# An antibody Fv against a Flavobacterium response regulator

The target was a response regulator from Flavobacterium, and the sequence used may represent a single domain of the protein. The binding site combined a largely nonpolar helical surface with neighbouring loops that offered backbone groups and a positive charge.

Target sequence: MQNHKNMQIALVDDDSDEATIFQIALELIGIDSKFNYYERAFDFLSHIENPKNSLPDIVFVDMKMPKISGQEMIAKIKENTRFDSIKAIIYTAHISEAQKLAMEAMGPYEFFIKPTELEDLIAMLKGIISNHK

Starting antibody Fv: VH: EVQLLESGGGLVQPGGSLRLSCAASGLTSGPSYSTWVRQAPGKGLEWVSGILDISDKTYYADSVKGRFTISRDNSKNTLYLQMNSLRAEDTAVYYCAKAELFDEENVYWGQGTLVTVSS VL: DIQMTQSPSSLSASVGDRVTITCRSSQGIYDHLAWYQQKPEKAPQSLIYAASNLVSGVPSRFSGSGSGTDFTLTISNLQPEDFATYYCQQLKSVPYTFGGGTKVEIK

Computed backbone of the complex, before any changes:
């Protein structure tokens, strides 16, 4: 299917161990994808604001990061219609009831809780990628 | 920086009513949860009520349900607690607090207002 | 409702001591726990958020640990300004219950 070919996937997360696990999961899925990791939200935002750079198809954003939250980062992406092609997903550790309600009230955010097992991460990513057009 | 200031406390007879106000001097950068916390003389902290600022969803401790109502006025950046059918056990210092949901370091407390329920 | 059991209710200590305060929840709360310090006739002040993260400006002699149901606040090298009452609070779900408090007194 053409929608999976050369798929560009980004992860923004201040924990580099998460990037390693994420990359392993993508490799085990075995699709034709390019994975880019950004430790800092600023680095990702600078990348997409440069018109020479291609945009990711999907960006996974950790909710809790230094200086800027994942929610704030996604809000910045949504302010510029040039980035409308980017599917932004909050990918976070356990959230509180209030945090969940706030995300739902601010508008439709897609979010997933970080799985603790590699097999569950693979299944989650397969589902997200299969549903992407 | 957000600063909170409570007002509206005082002496009231059992069965009476009071409305507490909590004026905020600034805005949070993102969604927040606003709450009332009380402390009876010589006792610990007790969560009373909360409101999720973005959706106005409200929550109450069982001890105050049906008697207290939390609300907000966004144009005045002010949180309210309407307290009806007051009882002696409601005697406490009432604090307002505001917490940023996605920048959890940022929690702001007022200085408190005393409510005394006594005949 | 999630009950928070804090211990001890009080302790006596000297300047320079290491003190440990524990908080246990009746249900798993992941890391959704905050620690507060309160001095007489003052509002509470935040010390620790998300179980283990130190609030900016709080001295590094304060630390928090734990996840799930068992949590600890540790004060190393106790200072005169640390004599206060300490509270935990769970923030997983409403009602956002507090522990009963621990009063730290000078010996």
């Amino acid at each position: 299917m053409q929608n999976h070919k050369n798929m560009q996937i980004a992860l923004v997360d201040d924990d580099s161990d998460e990037a390693t696990i994420f990359q392993i999961a993508l490799e085990l899925i075995g699709i034709d994808s390019k994975f880019n990791y950004y430790e800092r939200a600023f680095d990702f935002l600078s990348h997409i604001e440069n018109p020479k750079n291609s945009l990711p198809d999907i960006v996974f954003v950790d909710m809790k990061m230094p200086k800027i939250s994942g929610q704030e980062m996604i809000a910045k992406i949504k302010e510029n219609t040039r980035f409308d092609s980017i599917k932004a997903i909050i990918y976070t550790a356990h959230i509180s009831e209030a945090q969940k309600l706030a995300m739902e009230a601010m508008g439709p955010y897609e979010f997933f809780i970080k799985p603790t097992e590699l097999e569950d991460l693979i299944a989650m990513l397969k589902g997200i990628i299969s549903n992407h057009k | 920086e957000v600063q909170l200031l409570e007002s509206g406390g005082g002496l009231v007879q059992p069965g009476g009513s009071l409305r507490l106000s909590c004026a905020a001097s600034g805005l949070t950068s993102g969604p927040s949860y606003s709450t009332w916390v009380r402390q009876a003389p010589g006792k610990g902290l007790e969560w009373v009520s909360g409101i999720l600022d973005i959706s106005d969803k409200t929550y109450y401790a069982d001890s105050v349900k049906g008697r207290f109502t939390i609300s907000r006025d966004n144009s005045k950046n002010t949180l309210y607690l309407q307290m009806n059918s007051l009882r002696a056990e409601d005697t406490a210092v009432y604090y307002c607090a505001k917490a940023e949901l996605f920048d959890e370091e940022n929690v702001y407390w007022g200085q408190g207002t005393l409510v005394t329920v006594s005949s | 409702d999630i009950q928070m059991t804090q211990s001890p209710s009080s302790l006596s200590a000297s300047v320079g001591d290491r003190v440990t305060i524990t908080c246990r929840s009746s249900q798993g709360i992941y890391d959704h726990l905050a620690w507060y310090q309160q001095k007489p006739e003052k509002a509470p002040q935040s010390l620790i958020y998300a179980a283990s993260n130190l609030v900016s400006g709080v001295p590094s002699r304060f630390s928090g640990s734990g996840s799930g149901t068992d949590f600890t606040l540790t004060i190393s090298n106790l200072q005169p300004e640390d004599f206060a009452t300490y509270y935990c609070q769970q923030l997983k779900s409403v009602p956002y219950t507090f522990g009963g408090g621990t009063k730290v007194e000078i010996k």

HC and LC denote the antibody's heavy and light chains, each numbered sequentially and not by an antibody numbering scheme. All structures and changes in binding described here were computed, and none was measured.

In the starting model, HC Pro31, Leu52, Ile54, Lys57, Leu101 and Phe102 lay against the target's helical stretch from Ala98 to Met106. HC Glu104 formed a salt bridge with target Lys64, while the LC met the target from His94 to Glu97. Each trial applied mutations to the parent, meaning the best design up to that point, and was compared with it.

## Trial 1: HC L101Y + HC F102L + LC L91D

With HC L101Y + HC F102L + LC L91D, the design scored far below the parent, and the mutations were discarded. In CDR-H3, HC Leu101 had packed against target Ala98 and Gln99 and made a backbone hydrogen bond to Gln99. HC Phe102 had rested on target Met63, Gln99, Ala102, Met103 and Met106, while LC Leu91 in CDR-L3 only grazed target Ser96.

The variant could not be placed reliably on the target. Tyrosine may have been too bulky, leucine too small to cover the methionines, or aspartate costly to bury, but this trial could not separate those possibilities.

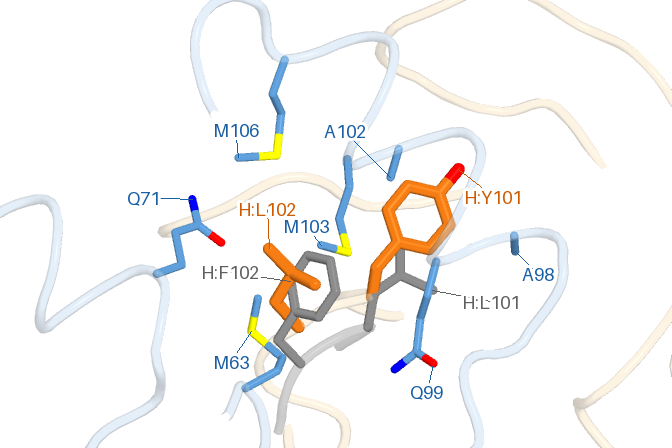
HC F102L and HC L101Y are shown with target Met63, Gln71, Ala98, Gln99, Ala102, Met103 and Met106, with old side chains in gray, new ones in orange and target residues in blue. Here and below, any dashes link polar atoms that lie close in one sampled model; some don't hold up in repeat predictions, and the text doesn't count them.

## Trial 2: HC S34T + LC S52T + LC K92D

The combination HC S34T + LC S52T + LC K92D left the score essentially unchanged and was not kept. Neither HC position 34 in CDR-H1 nor LC position 52 in CDR-L2 held a steady contact, as serine or as threonine. LC Lys92 in CDR-L3 had shared a backbone-to-backbone hydrogen bond with target Glu97, whereas aspartate merely brushed Ser96 and Glu97. Losing that bond and reversing the charge had no evident net cost, suggesting that the lysine was not essential.

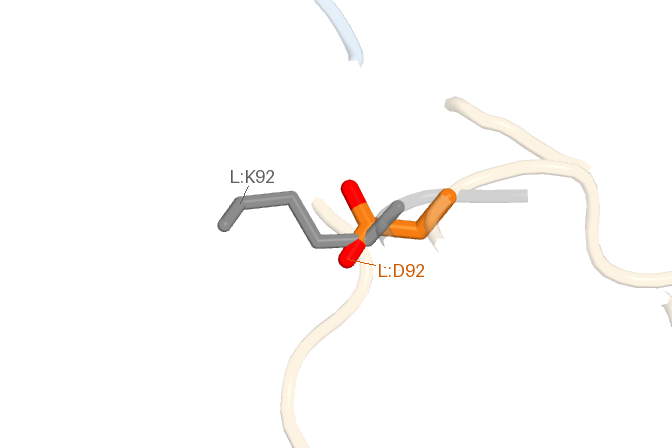
LC K92D is shown, with no target residue near enough to be drawn.

## Trial 3: HC D103N

HC D103N scored about level with the parent, which stayed in place. The CDR-H3 aspartate had no stable contact, and its uncharged counterpart only just reached target Glu72. Elsewhere, LC Asp31 gained a salt bridge to target Lys64, without a net benefit. HC position 103 appeared to lie at the margin of the interface.

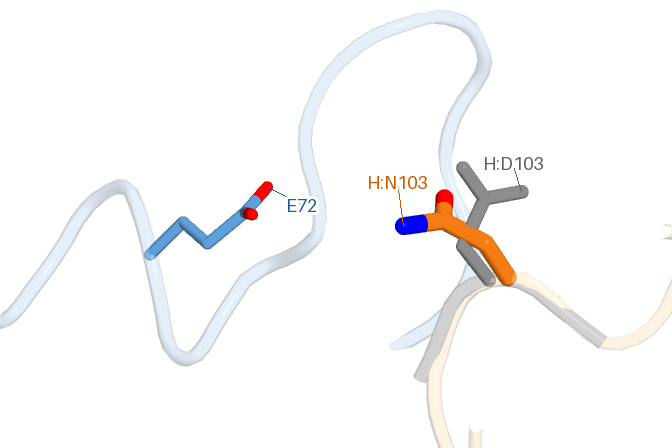
HC D103N is shown with target Glu72.

## Trial 4: HC L52R

The HC L52R variant was predicted to bind far more weakly and was dropped. HC Leu52 in CDR-H2 had packed against target Leu101 and Ala102, and with arginine no dependable binding pose emerged. Those target side chains offer nothing to replace the water around a charged group, so a long, charged residue probably fitted poorly. As a single mutation, this was direct evidence that the position mattered.

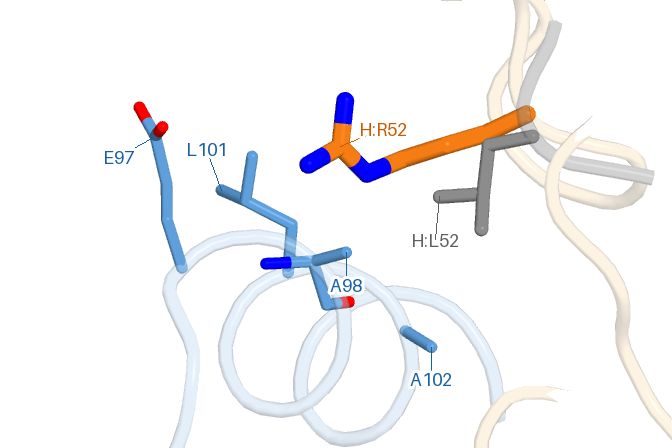
HC L52R is shown with target Glu97, Ala98, Leu101 and Ala102.

## Trial 5: LC Y30V

LC Y30V was inferior to the parent by the score, so the tyrosine stayed. LC Tyr30 in CDR-L1 had packed against target His94, and the valine variant had no well-defined placement. An aromatic ring presents a broad face to a histidine, and the short, branched valine probably could not reach or cover the same surface.

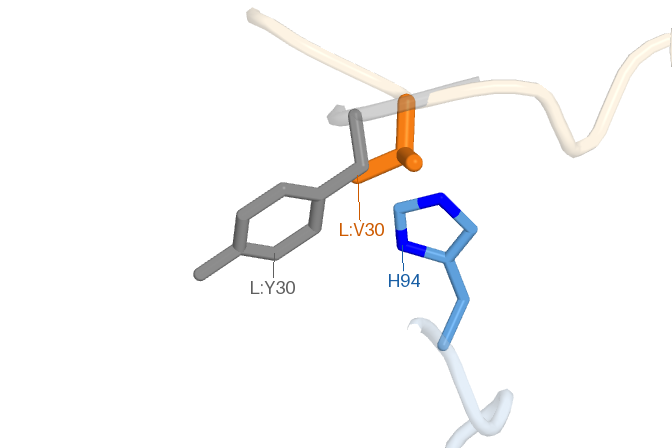
LC Y30V is shown with target His94.

## Trial 6: LC P95H

LC P95H scored above the parent and was carried forward. Neither proline nor histidine at this CDR-L3 position contacted the target consistently. The difference lay next door, where LC Val94 began packing against target Glu97 and Ala98 as LC Ser93 lost its packing on Glu97. Proline restricts the backbone, so replacing it may have let the loop settle with the valine toward the helix. The benefit appeared to be indirect.

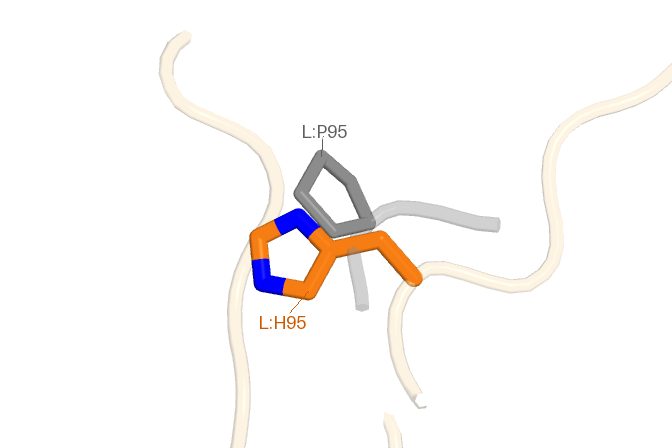
LC P95H is shown, with no target residue close enough to appear.

## Trial 7: LC H32Y

With LC H32Y, the design was predicted to bind more tightly, and it became the parent. LC His32 in CDR-L1 had hydrogen-bonded to the backbone of target His94 and Ser96 and packed against Ile95 and Ser96. Tyrosine kept those interactions and added hydrogen bonds to the backbone of target Ile95 and to His94 and Gln99, along with packing on His94.

Tyrosine reaches farther than histidine and ends in a hydroxyl that can donate or accept a hydrogen bond. That combination plausibly suited a target loop offering both packing surface and exposed polar groups.

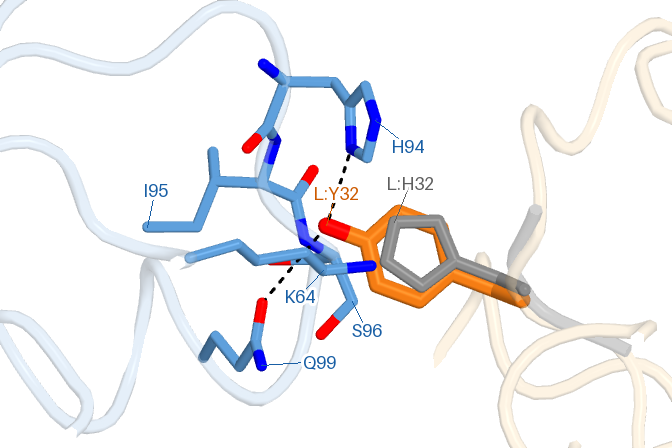
LC H32Y is shown with target Lys64, His94, Ile95, Ser96 and Gln99.

## Trial 8: LC L91N

LC L91N made no appreciable difference to the score and was set aside. Asparagine, like leucine, made only glancing contact with target Ser96. This CDR-L3 position therefore tolerated a neutral polar side chain, although that did not settle whether the charged aspartate of trial 1 had been harmful.

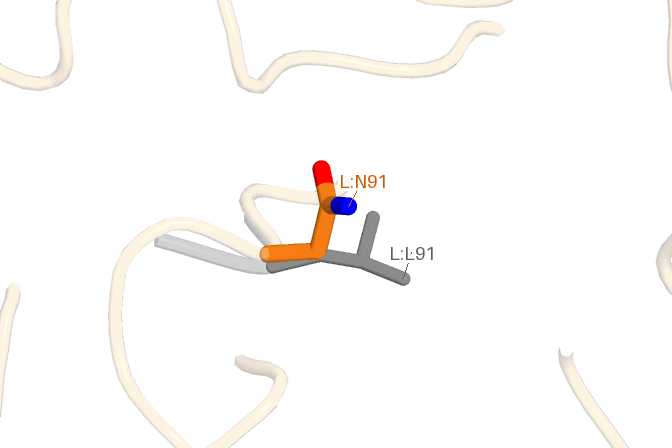
LC L91N is shown, with no target residue within drawing range.

## Trial 9: HC G30Q

The HC G30Q variant scored much like the parent and was not adopted. Glycine at this CDR-H1 position had no lasting contact, whereas glutamine reached target Glu72 and hydrogen-bonded to it. HC Phe102 also picked up packing on target Met106. A peripheral hydrogen bond often just replaces one made with water, which may explain why the added contact brought no clear gain.

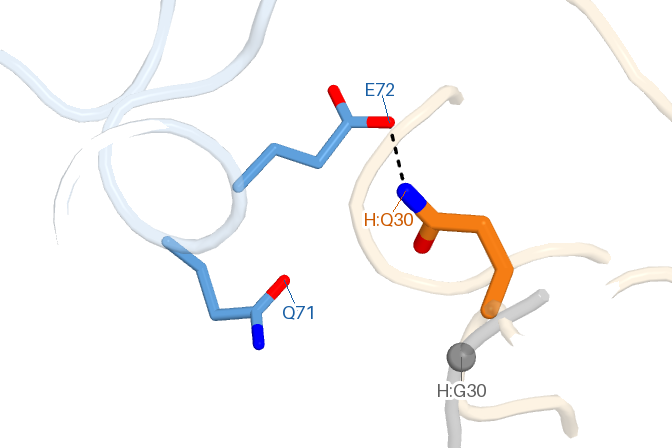
HC G30Q is shown with target Gln71 and Glu72.

## Trial 10: HC D103N

Tried on the current parent, HC D103N again left predicted binding about the same and was not retained. In this background, HC Asp103 sat close to target Glu72, placing like charges together. Asparagine replaced that pairing with a hydrogen bond. The exchange looked chemically favorable, but water may already have screened much of the repulsion.

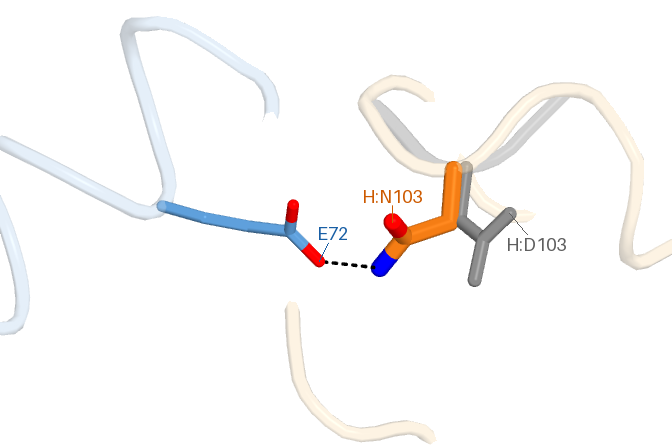
HC D103N is shown beside target Glu72.

## Trial 11: HC E104W + LC D31A + LC Y32H

The variant carrying HC E104W + LC D31A + LC Y32H was predicted to bind worse, and the parent was kept. HC Glu104 in CDR-H3 and LC Asp31 in CDR-L1 had each formed a salt bridge with target Lys64, and the glutamate also hydrogen-bonded to target Gln99. Tryptophan only packed against the lysine, and alanine made no steady contact. Histidine at LC position 32 gave up the extra hydrogen bonds of tyrosine.

There were compensations: HC Pro31 packed on target Ala102, HC Phe102 on target Met106, and HC Glu105 hydrogen-bonded to target Ser96. HC Asp103 also no longer sat near target Glu72. These were not enough. Since undoing trial 7 could itself account for a decline, the cost of losing the salt bridges remained uncertain.

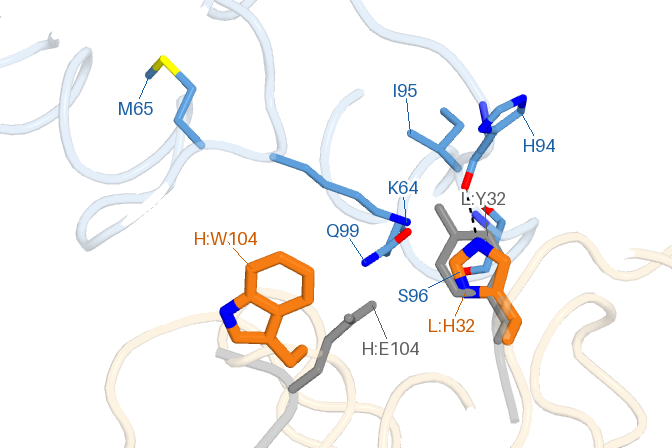
LC Y32H and HC E104W are shown with target Lys64, Met65, His94, Ile95, Ser96 and Gln99.

## Trial 12: LC Y96H

LC Y96H scored on a par with the parent and went no further. The CDR-L3 tyrosine had scarcely reached target Ala98, and the smaller histidine held no regular contact. Unlike LC Tyr30, this ring apparently had little interaction to lose.

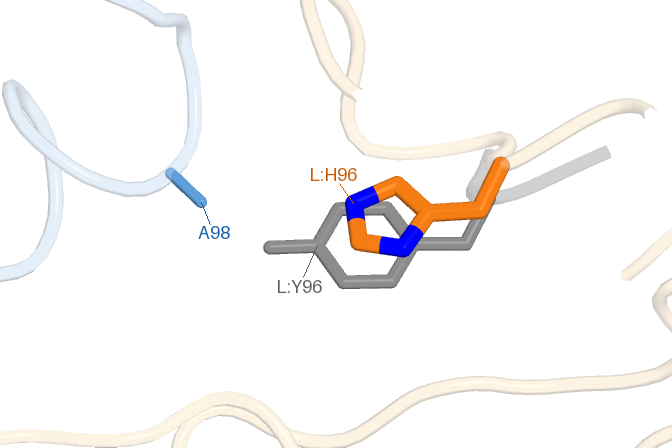
LC Y96H is shown with target Ala98.

## Trial 13: HC F102W

For HC F102W, predicted binding was roughly unchanged, so phenylalanine remained. Both rings packed against target Met63, Gln71, Gln99, Ala102 and Met103. Elsewhere, HC Pro31 gained packing on target Ala102, and HC Asp103 lost its proximity to target Glu72. Flexible methionine side chains can adapt to different aromatic shapes, which may explain the tolerance, but the larger ring found no new partners.

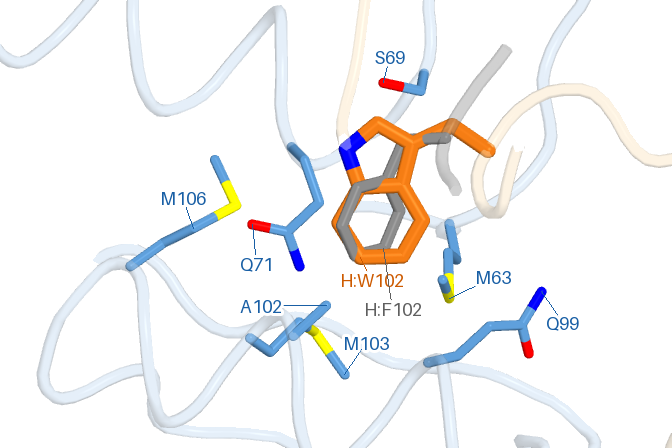
HC F102W is shown with target Met63, Ser69, Gln71, Gln99, Ala102, Met103 and Met106.

## Trial 14: HC L101W + LC Y32L + LC S93R

HC L101W + LC Y32L + LC S93R scored far below the parent and was rejected. HC Leu101 had packed on target Ala98 with a backbone hydrogen bond to Gln99, LC Tyr32 had made its network with the target's His94 loop, and LC Ser93 had lightly touched target Glu97. No reliable pose was obtained for the variant.

Leucine lacks a polar side-chain group, so it could not have reproduced the tyrosine's network. Tryptophan may also have crowded the helix, as tyrosine might have in trial 1. Neither aromatic was tested alone at HC position 101, and the arginine's effect was likewise unresolved.

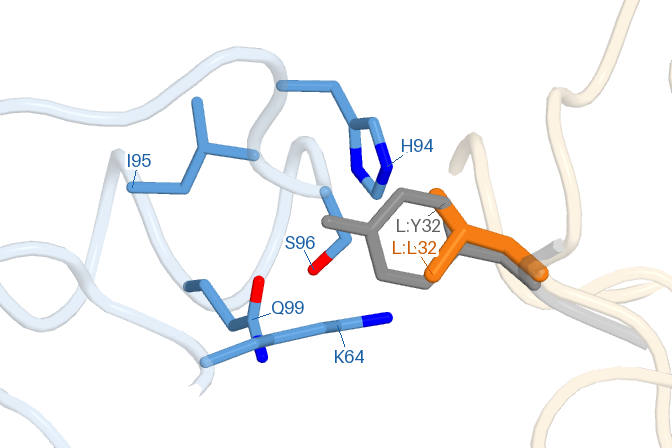
LC Y32L is shown with target Lys64, His94, Ile95, Ser96 and Gln99, with the variant laid onto the earlier design's pose.

## Trial 15: HC G30Q + HC I54V + HC L101I

The design with HC G30Q + HC I54V + HC L101I was superior by the score, and all three mutations were kept. HC Gln30 packed against target Glu72, where glycine had made no steady contact. In CDR-H2, shortening HC Ile54 to valine preserved packing on target Ala102 and Met106 but lost it on Ala105. HC Ile101 retained the leucine's packing on target Ala98 and backbone hydrogen bond to Gln99, and added packing on Gln99.

HC G30Q alone had been neutral, so the gain may have come from a better fit of the aliphatic side chains or from the combination. No single mutation could be credited.

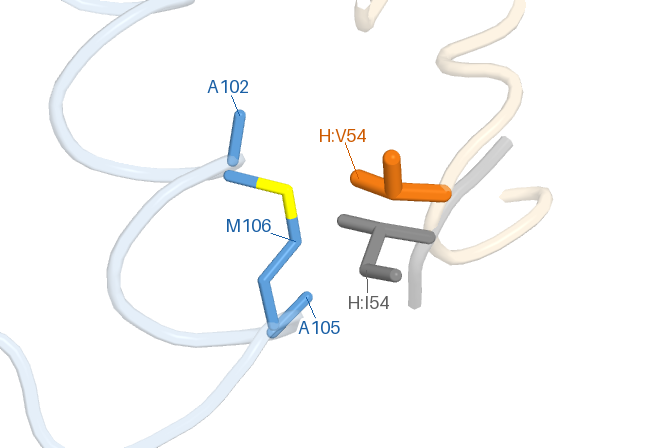
HC I54V is shown with target Ala102, Ala105 and Met106.

## The final design

The best design was that of trial 15, carrying HC G30Q + HC I54V + HC L101I + LC H32Y + LC P95H. It scored far above the starting antibody, although its predicted interface was only moderately confident.

Final sequence: VH: EVQLLESGGGLVQPGGSLRLSCAASGLTSQPSYSTWVRQAPGKGLEWVSGILDVSDKTYYADSVKGRFTISRDNSKNTLYLQMNSLRAEDTAVYYCAKAEIFDEENVYWGQGTLVTVSS VL: DIQMTQSPSSLSASVGDRVTITCRSSQGIYDYLAWYQQKPEKAPQSLIYAASNLVSGVPSRFSGSGSGTDFTLTISNLQPEDFATYYCQQLKSVHYTFGGGTKVEIK

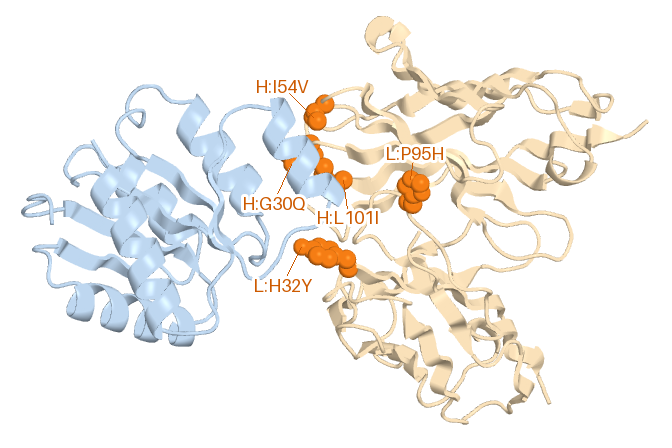
The whole final complex is shown with the target in pale blue, the binder in pale orange and the side chains that differ from the start as orange spheres.

## What this target wants from a binder

On the target helix from Ala98 to Met106, the predictions favored nonpolar packing. They supported leucine at HC position 52 against target Leu101, and either phenylalanine or tryptophan at HC position 102 against the methionine-rich patch. The best design paired these contacts with compact aliphatic residues, HC Val54 and Ile101, the latter keeping a backbone hydrogen bond to target Gln99.

At the target's His94 loop, the predictions favored tyrosines, with LC Tyr30 for packing and LC Tyr32 for packing and hydrogen bonds. They also preferred histidine to proline at LC position 95, apparently because LC Val94 could then meet target Glu97 and Ala98. Acidic HC Glu104 and LC Asp31 complemented target Lys64, though their contributions were never isolated. Added hydrogen bonds to target Glu72 offered little by themselves.

The predictions argued against arginine at HC position 52, valine at LC position 30 and giving up the tyrosine at LC position 32. More tentatively, they also disfavored large aromatic residues at HC position 101.